# Minibinder side chains against a Rieske protein surface

A surface made of strands and short helices asks a binder to do two things at once: cover nonpolar side chains, and find partners for the polar groups that lose their water in the process. This site on a Rieske 2Fe-2S family protein from Pseudomonadota posed that problem, with leucine, valine, proline and cysteine lying among charged residues. Variants of a 79-residue minibinder were ranked against it, each compared with the best so far, called the working design. All structures and binding effects here were computed rather than measured, and experiments might show something different.

Target sequence: MAFEDVCKQNLIAEGEVVPCKVGDKEIVIMWADGGEPKAYEARCPHEGVSLGQGDFNGRILYCIAHGWVFDGRCGKSLQPAGWQMKEYPMRVQNGIVQVDITG

Starting binder sequence: SRAARARDYSRRLREMIKLAKTVELDDNDARIIMRLIGAARNFALSGGEPDEEIIELAEELEATMIVVIAEMEAKKAAQ

This is the structural model for those sequences.
């Protein structure tokens, strides 16, 4: 278990998804309306496309390449159903967002 | 509502302009800010009438970030 610094806390906000990189891993921090910020692996099932480039309305994340749709609160795919974004542990310490990509 | 979302975008853009001019940023900070610029532009242009305040703020932040990113890259090259 190894939390690594990701970004300043004040750069993330409710209703947004943001792209980050930790080591070689591309991740997103997604903060659905009424929920908590969560860190996920950024890879869309379609090769080469980052979910950090997707359109997020605070509830639904739309992948721009092939239109995969994800539930913003939990990272489950809604269309097509049956896929789960890989979540990483996340915390905030001293104004810095940290993520454990070993998790 | 669209109006509430527009006010949120305007507030966030102003905050990020200030942050970019006053605080040292790292690569992820820059990635996040560039994401917001794109999202704000898409929002501003998606309505029936473009939101010119958001467009102007996004342009100001983009111009600021071009300078910041160039400085970050120069610093890396010097190391």
């Amino acid at each position: 278990m190894a939390f690594e610094d990701v970004c300043k806390q004040n750069l993330i906000a409710e209703g947004e998804v943001v792209p980050c990189k930790v080591g070689d891993k591309e991740i997103v921090i997604m903060w659905a309306d009424g929920g908590e910020p969560k860190a996920y692996e950024a890879r869309c099932p379609h090769e080469g496309v980052s979910l950090g480039q997707g359109d997020f309305n605070g509830r639904i994340l739309y992948c721009i390449a092939h239109g995969w749709v994800f539930d913003g609160r939990c990272g489950k795919s809604l269309q097509p159903a049956g896929w789960q974004m890989k979540e990483y542990p996340m915390r905030v310490q001293n104004g810095i967002v940290q993520v454990d990509i070993t998790g | 509502s669209r109006a509430a979302r527009a006010r949120d975008y305007s507030r966030r853009l102003r905050e990020m302009i200030k942050l970019a001019k006053t605080v040292e940023l790292d690569d992820n900070d820059a990635r996040i800010i560039m994401r917001l610029i794109g999202a704000a532009r898409n929002f501003a242009l998606s309505g029936g009438e473009p939101d010119e305040e958001i467009i102007e703020l996004a342009e100001e932040l983009e111009a600021t970030m071009i300078v910041v990113i160039a400085e970050m890259e120069a610093k890396k090259a010097a190391q």

## Helix 1 beside target Leu11

In trial 1, M16Y appeared to improve predicted binding to the target. Met16, on binder helix 1, had rested against target Leu11. Tyrosine kept that contact and added hydrogen bonds to the backbone of target Asn10 and Leu11, probably benefiting from a ring that can cover leucine and a hydroxyl that can pair with the main chain. Meanwhile, binder Arg12 lost its hydrogen bond to target Leu11 and its contact with Ala13, and binder Arg31 no longer sat near the like charge of target Lys21. M16Y was carried forward.

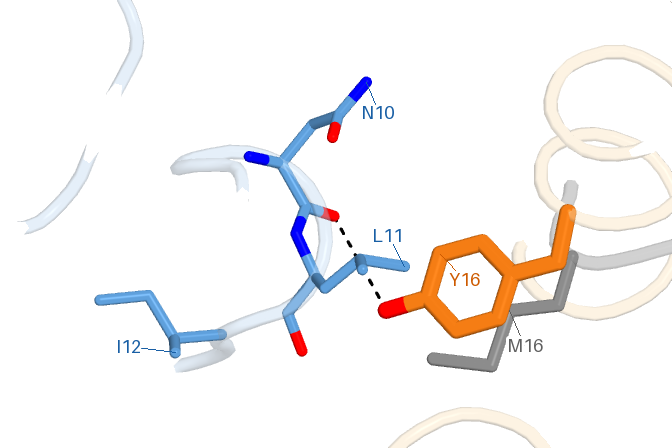
M16Y beside target Asn10, Leu11 and Ile12, with the old side chain in gray, the new one in orange and target residues in blue. Only one of the repeated predictions is pictured each time, with dashes for its possible hydrogen bonds; the text counts only contacts that most of the models share.

The likely effect of L19M, in trial 2, was much weaker predicted binding. Leu19 on binder helix 1 had also lain against target Leu11, but the variant could not be placed reliably on the target. Methionine is similarly nonpolar, and the contacts did not explain so large a loss. The working design was unchanged.

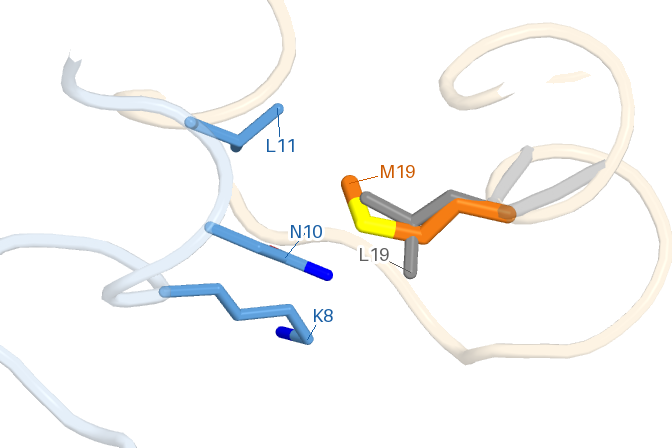
L19M overlaid on the earlier pose, near target Lys8, Asn10 and Leu11.

## Helix 2 along the target strands

For R12D+D29N+R35M, in trial 3, the modelled interface was far poorer than that of the working design. Binder Arg12 on helix 1 had formed a salt bridge with target Glu16. On helix 2, Asp29 had formed another with target Lys8, while Arg35 had hydrogen-bonded to the backbone of target Val17, Gly52 and Gly54. No dependable complex emerged with one charge reversed and two removed. The loss could not be assigned to any one mutation, and all were dropped.

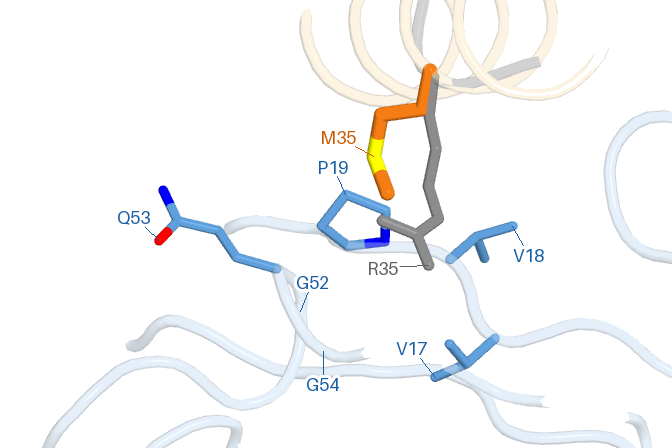
R35M overlaid on the earlier pose, with target Val17 to Pro19 and Gly52 to Gly54.

Once D29F was introduced in trial 4, the predicted interaction weakened sharply. Besides its salt bridge, binder Asp29 had made a hydrogen bond to the backbone of target Lys8 and had fitted against Lys8 and Leu11. A phenyl ring offers neither charge nor a hydrogen-bonding group, which may be why the variant had no convincing placement. Aspartate stayed.

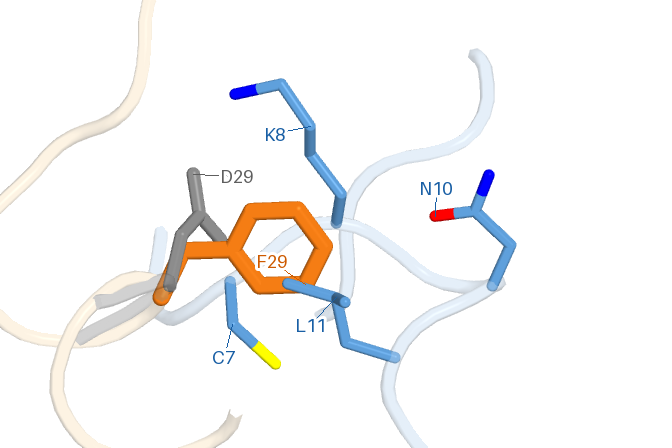
D29F superimposed on the earlier pose, among target Cys7, Lys8, Asn10 and Leu11.

It seemed that D29E, in trial 5, left predicted affinity far lower, and it was set aside. Glutamate kept the negative charge that had paired with target Lys8, yet the binding arrangement became uncertain. Charge alone was apparently insufficient: an extra methylene may have stopped the carboxylate from meeting both the side chain and the backbone of that lysine.

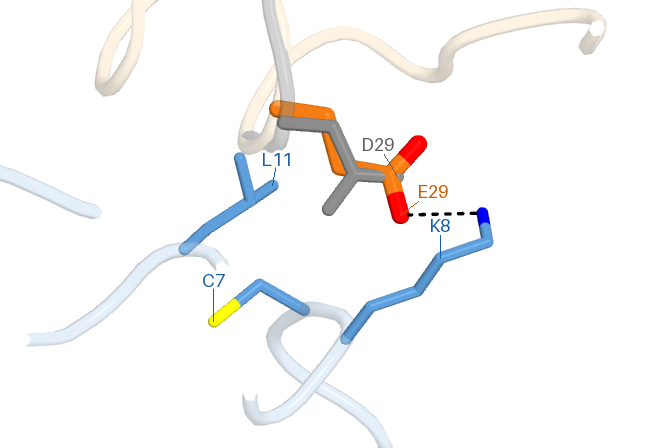
D29E with target Cys7, Lys8 and Leu11.

In trial 6, N28R appeared to impair modelled binding severely. Asn28 on binder helix 2 had hydrogen-bonded to the backbone of target Val6 and Lys21, linking two strands while touching Val6 and Cys20. The variant gave no trustworthy contacts to compare, but arginine presumably could not reproduce the geometry of that compact amide bridge. The mutation was discarded.

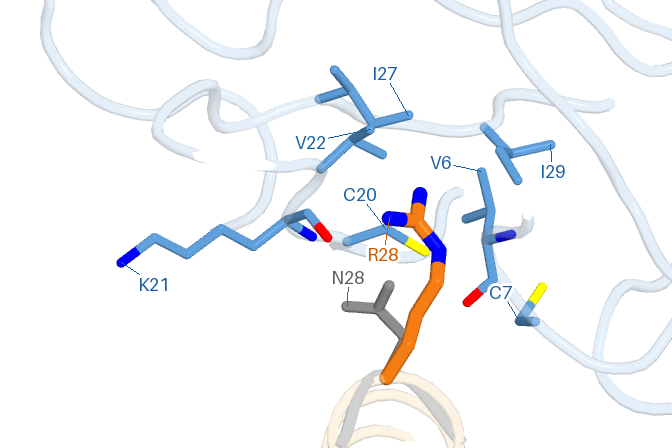
N28R overlaid on the earlier pose, with nearby target residues including Val6, Cys20 and Lys21.

The expected effect of R35S, in trial 7, was weaker binding. Serine still touched target Pro19, as binder Arg35 had, but the hydrogen bonds to the backbone of target Val17, Gly52 and Gly54 disappeared. A new contact between binder Arg31 and target Cys20 did not make up the difference. Arginine's reach and multiple donors probably suited these separated backbone groups, and it was retained.

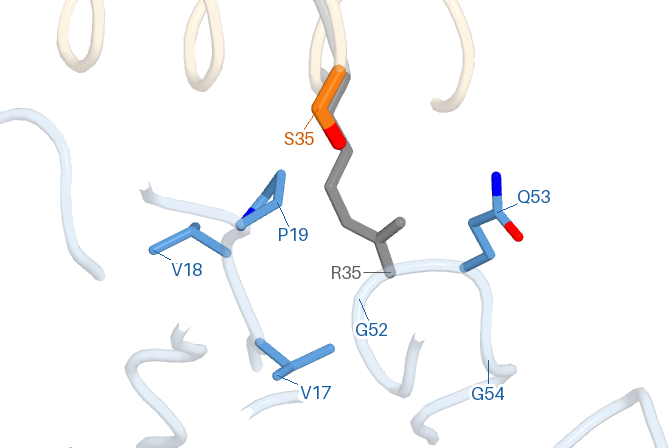
R35S facing target Val17 to Pro19 and Gly52 to Gly54.

## The loop and the adjoining turns of helix 2

With E24M, in trial 8, the computed interface ranked far below that of the working design. Glu24 in the binder loop had used its backbone to hydrogen-bond to target Lys8. Methionine has the same backbone groups, so this contact did not account for the variant's lack of a well-defined binding mode. The mutation was not kept.

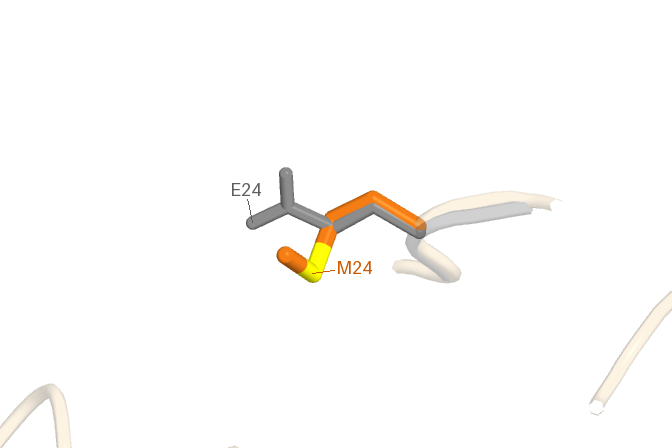
E24M superimposed on the earlier pose, with no target residue near enough to be drawn.

With R31K in place in trial 9, the modelled interaction became much weaker. Arg31 on binder helix 2 had leaned on target Pro19, whereas the lysine variant could not be positioned with any certainty. The positive charge was preserved, and that packing contact offered no clear reason for the size of the drop. The working design stood.

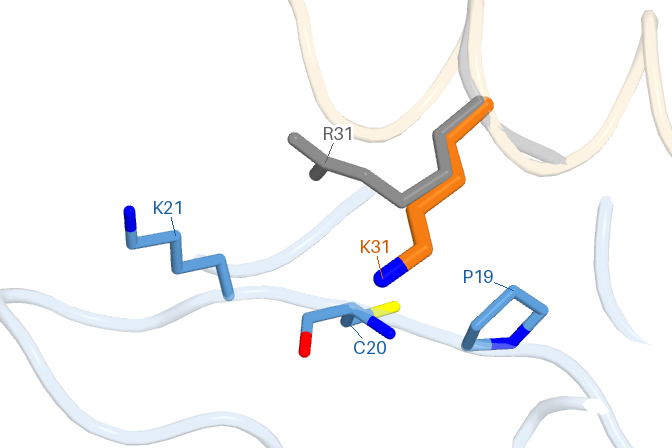
R31K overlaid on the earlier pose, beside target Pro19, Cys20 and Lys21.

N28W, in trial 10, seemed to leave computed affinity much lower, and it was rejected. No credible complex was obtained. Binder Asn28 had offered both a donor and an acceptor to the backbone at target Val6 and Lys21. Tryptophan has only a donor, set in a bulky ring, and was probably unable to form the same bridge.

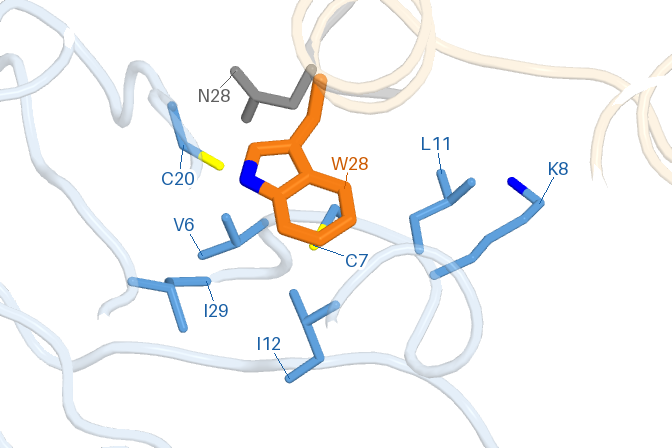
N28W laid onto the earlier pose, among target residues including Val6, Cys7, Leu11 and Cys20.

In trial 11, N28Q appeared to do great harm to predicted binding. Glutamine carries the same amide that binder Asn28 had presented to target Val6 and Lys21, only one carbon farther out, yet its contacts could not be established. This suggested that the position of the amide mattered as well as its chemistry. Asparagine was kept.

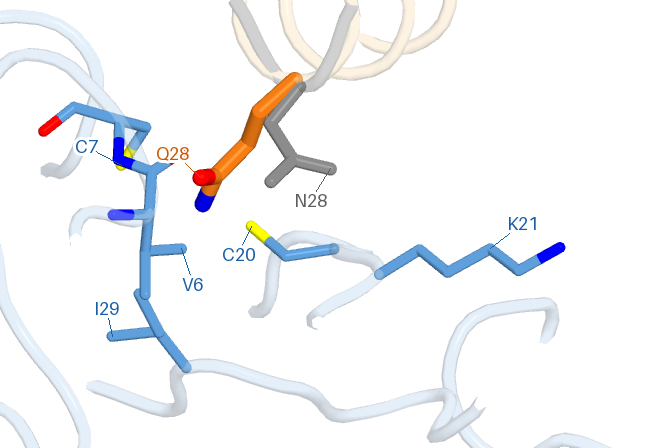
N28Q superimposed on the earlier pose, near target Val6, Cys7, Cys20 and Lys21.

The predicted effect of D29M, in trial 12, was far weaker binding, and it was not adopted. Methionine could in principle cover target Leu11, but its side chain could replace neither polar interaction of binder Asp29 with target Lys8. The variant's placement was unreliable, consistent with a need for a short acidic side chain here.

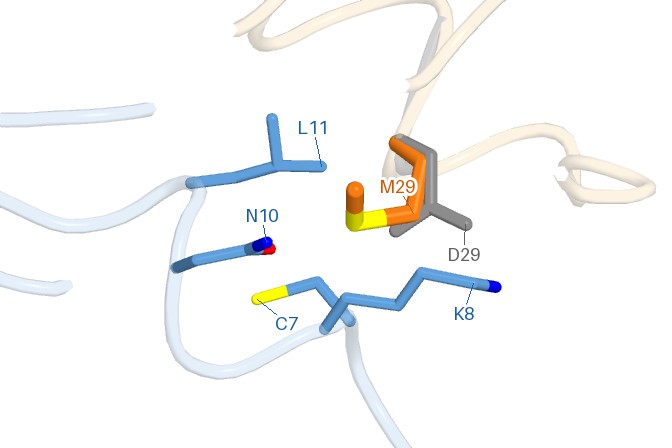
D29M overlaid on the earlier pose, with target Cys7, Lys8, Asn10 and Leu11.

For V23E, in trial 13, the modelled interface was better than that of the working design. Val23 in the binder loop had lain against target Lys8, and glutamate did the same, with no salt bridge seen in this complex. A negative charge near the lysine may have helped, although the unchanged contacts did not establish this. V23E joined M16Y in the working design.

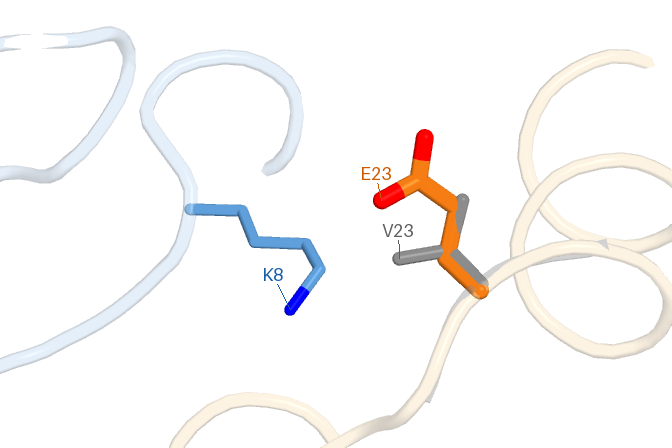
V23E next to target Lys8.

Once E15D+N28H+R35G was introduced in trial 14, the computed interaction weakened greatly. Glu15 on binder helix 1 had only grazed target Asn10, whereas binder Asn28 and Arg35 had both hydrogen-bonded to the target backbone. The variant had no clear bound arrangement. Earlier single mutations made positions 28 and 35 the likelier causes, but this trial did not separate them. None of the mutations was carried forward.

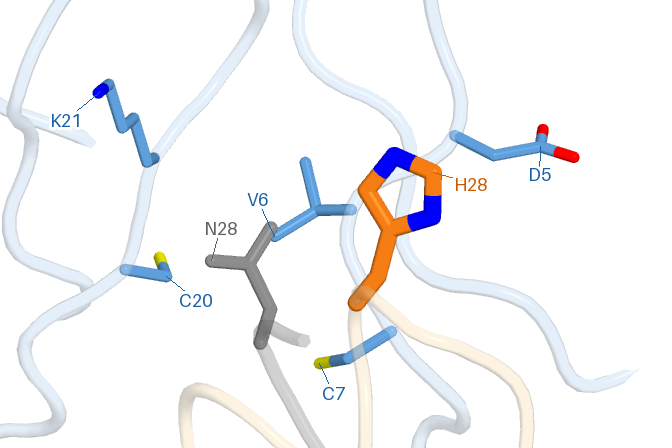
N28H with target Asp5, Val6, Cys7, Cys20 and Lys21.

## Helix 2 around target Pro19 to Lys21

It seemed that R31Q, in trial 15, left predicted affinity higher. Where binder Arg31 had simply touched target Pro19, glutamine formed a hydrogen bond to its backbone. A neutral amide plausibly suited this spot, close to the positive target Lys21. Elsewhere, binder Glu15 gained a hydrogen bond to target Asn10, and binder Asp29 came against target Cys7. Binder Ile32 lost contact with target Cys20, and binder Arg35 lost its hydrogen bond to target Gly54. R31Q entered the working design.

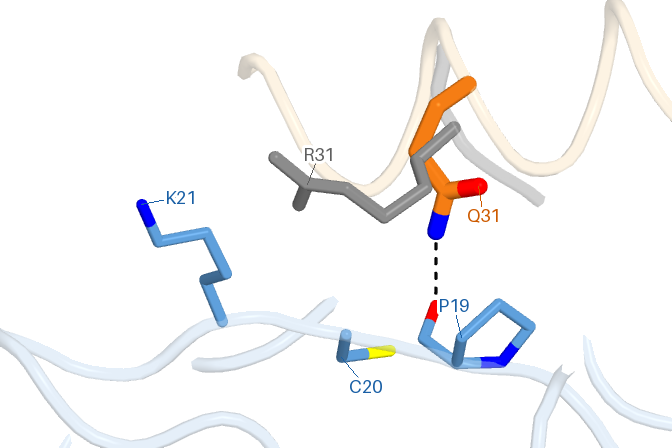
R31Q beside target Pro19, Cys20 and Lys21.

In trial 16, N28S appeared to impair predicted binding heavily, and it was dropped. Serine is small and polar, but its hydroxyl probably could not span the backbone of target Val6 and Lys21 as binder Asn28 had. As with the larger replacements, no reliable complex resulted, so excess bulk could not be the whole explanation at this position.

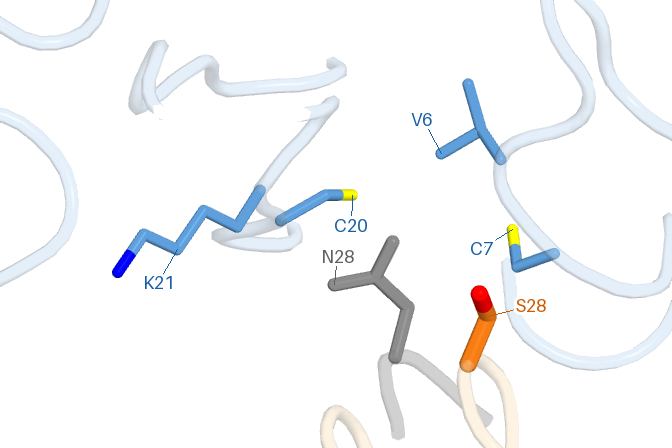
N28S with target Val6, Cys7, Cys20 and Lys21.

## Helix 1 and the loop around target Lys8

The likely effect of L19M+E24P+D26S, in trial 17, was stronger predicted binding, and all three mutations were kept. Each new binder residue preserved the contacts of the old one: Met19 lay against target Lys8 and Leu11, Pro24 made the backbone hydrogen bond to target Lys8, and Ser26 in the loop only brushed target Val6. Binder Glu23 gained a salt bridge with target Lys8, while binder Asp29 lost its own, along with its contact with target Cys7.

Proline may have stiffened the loop in a useful shape, but no mutation could be credited individually. L19M alone had fared very badly in an earlier background, so its effect apparently depended on the surrounding sequence.

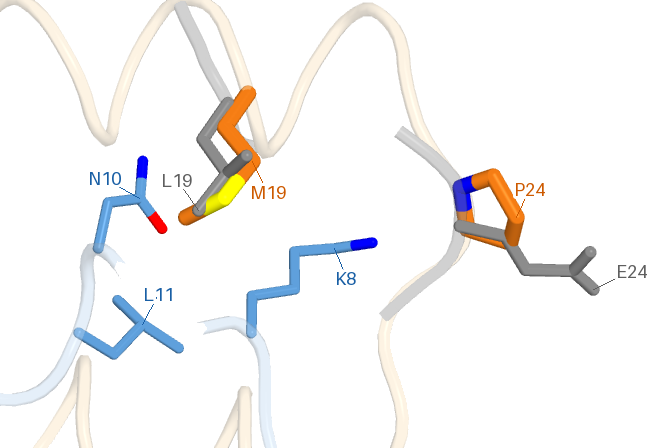
L19M and E24P near target Lys8, Asn10 and Leu11.

## The whole interface

The best design overall carried M16Y+L19M+V23E+E24P+D26S+R31Q. It ranked far above the starting binder in predicted binding, and its interface was modelled with confidence.

Final binder sequence: SRAARARDYSRRLREYIKMAKTEPLSDNDAQIIMRLIGAARNFALSGGEPDEEIIELAEELEATMIVVIAEMEAKKAAQ

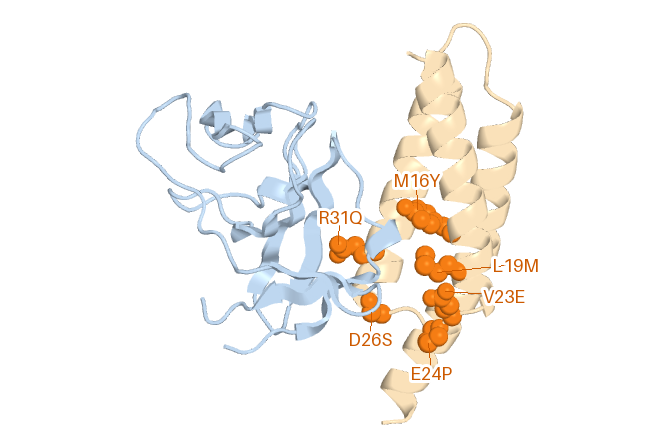
The final complex, with the target in pale blue, the binder in pale orange and side chains that differ from the start as orange spheres.

The predictions favored a binder that paired precisely placed polar side chains with the target backbone. On helix 2, this meant asparagine at 28 to bridge target Val6 and Lys21, aspartate at 29 for target Lys8, glutamine at 31 for target Pro19, and arginine at 35 to reach target Gly52. On helix 1, tyrosine at 16 combined a hydrogen bond to the backbone of target Asn10 with cover for Leu11. Nonpolar binder residues at 19, 32 and 33 also surrounded that leucine, although the last two were never varied. In the loop, the favored arrangement faced target Lys8 with glutamate at 23 and a backbone hydrogen bond from position 24.

The predictions argued against replacing binder Asn28 or Asp29, even with close chemical relatives, and against shortening Arg35 to serine. They also disfavored lysine at 31 and methionine at 24, and supported methionine at 19 only in the final combination, alongside Pro24 and Ser26.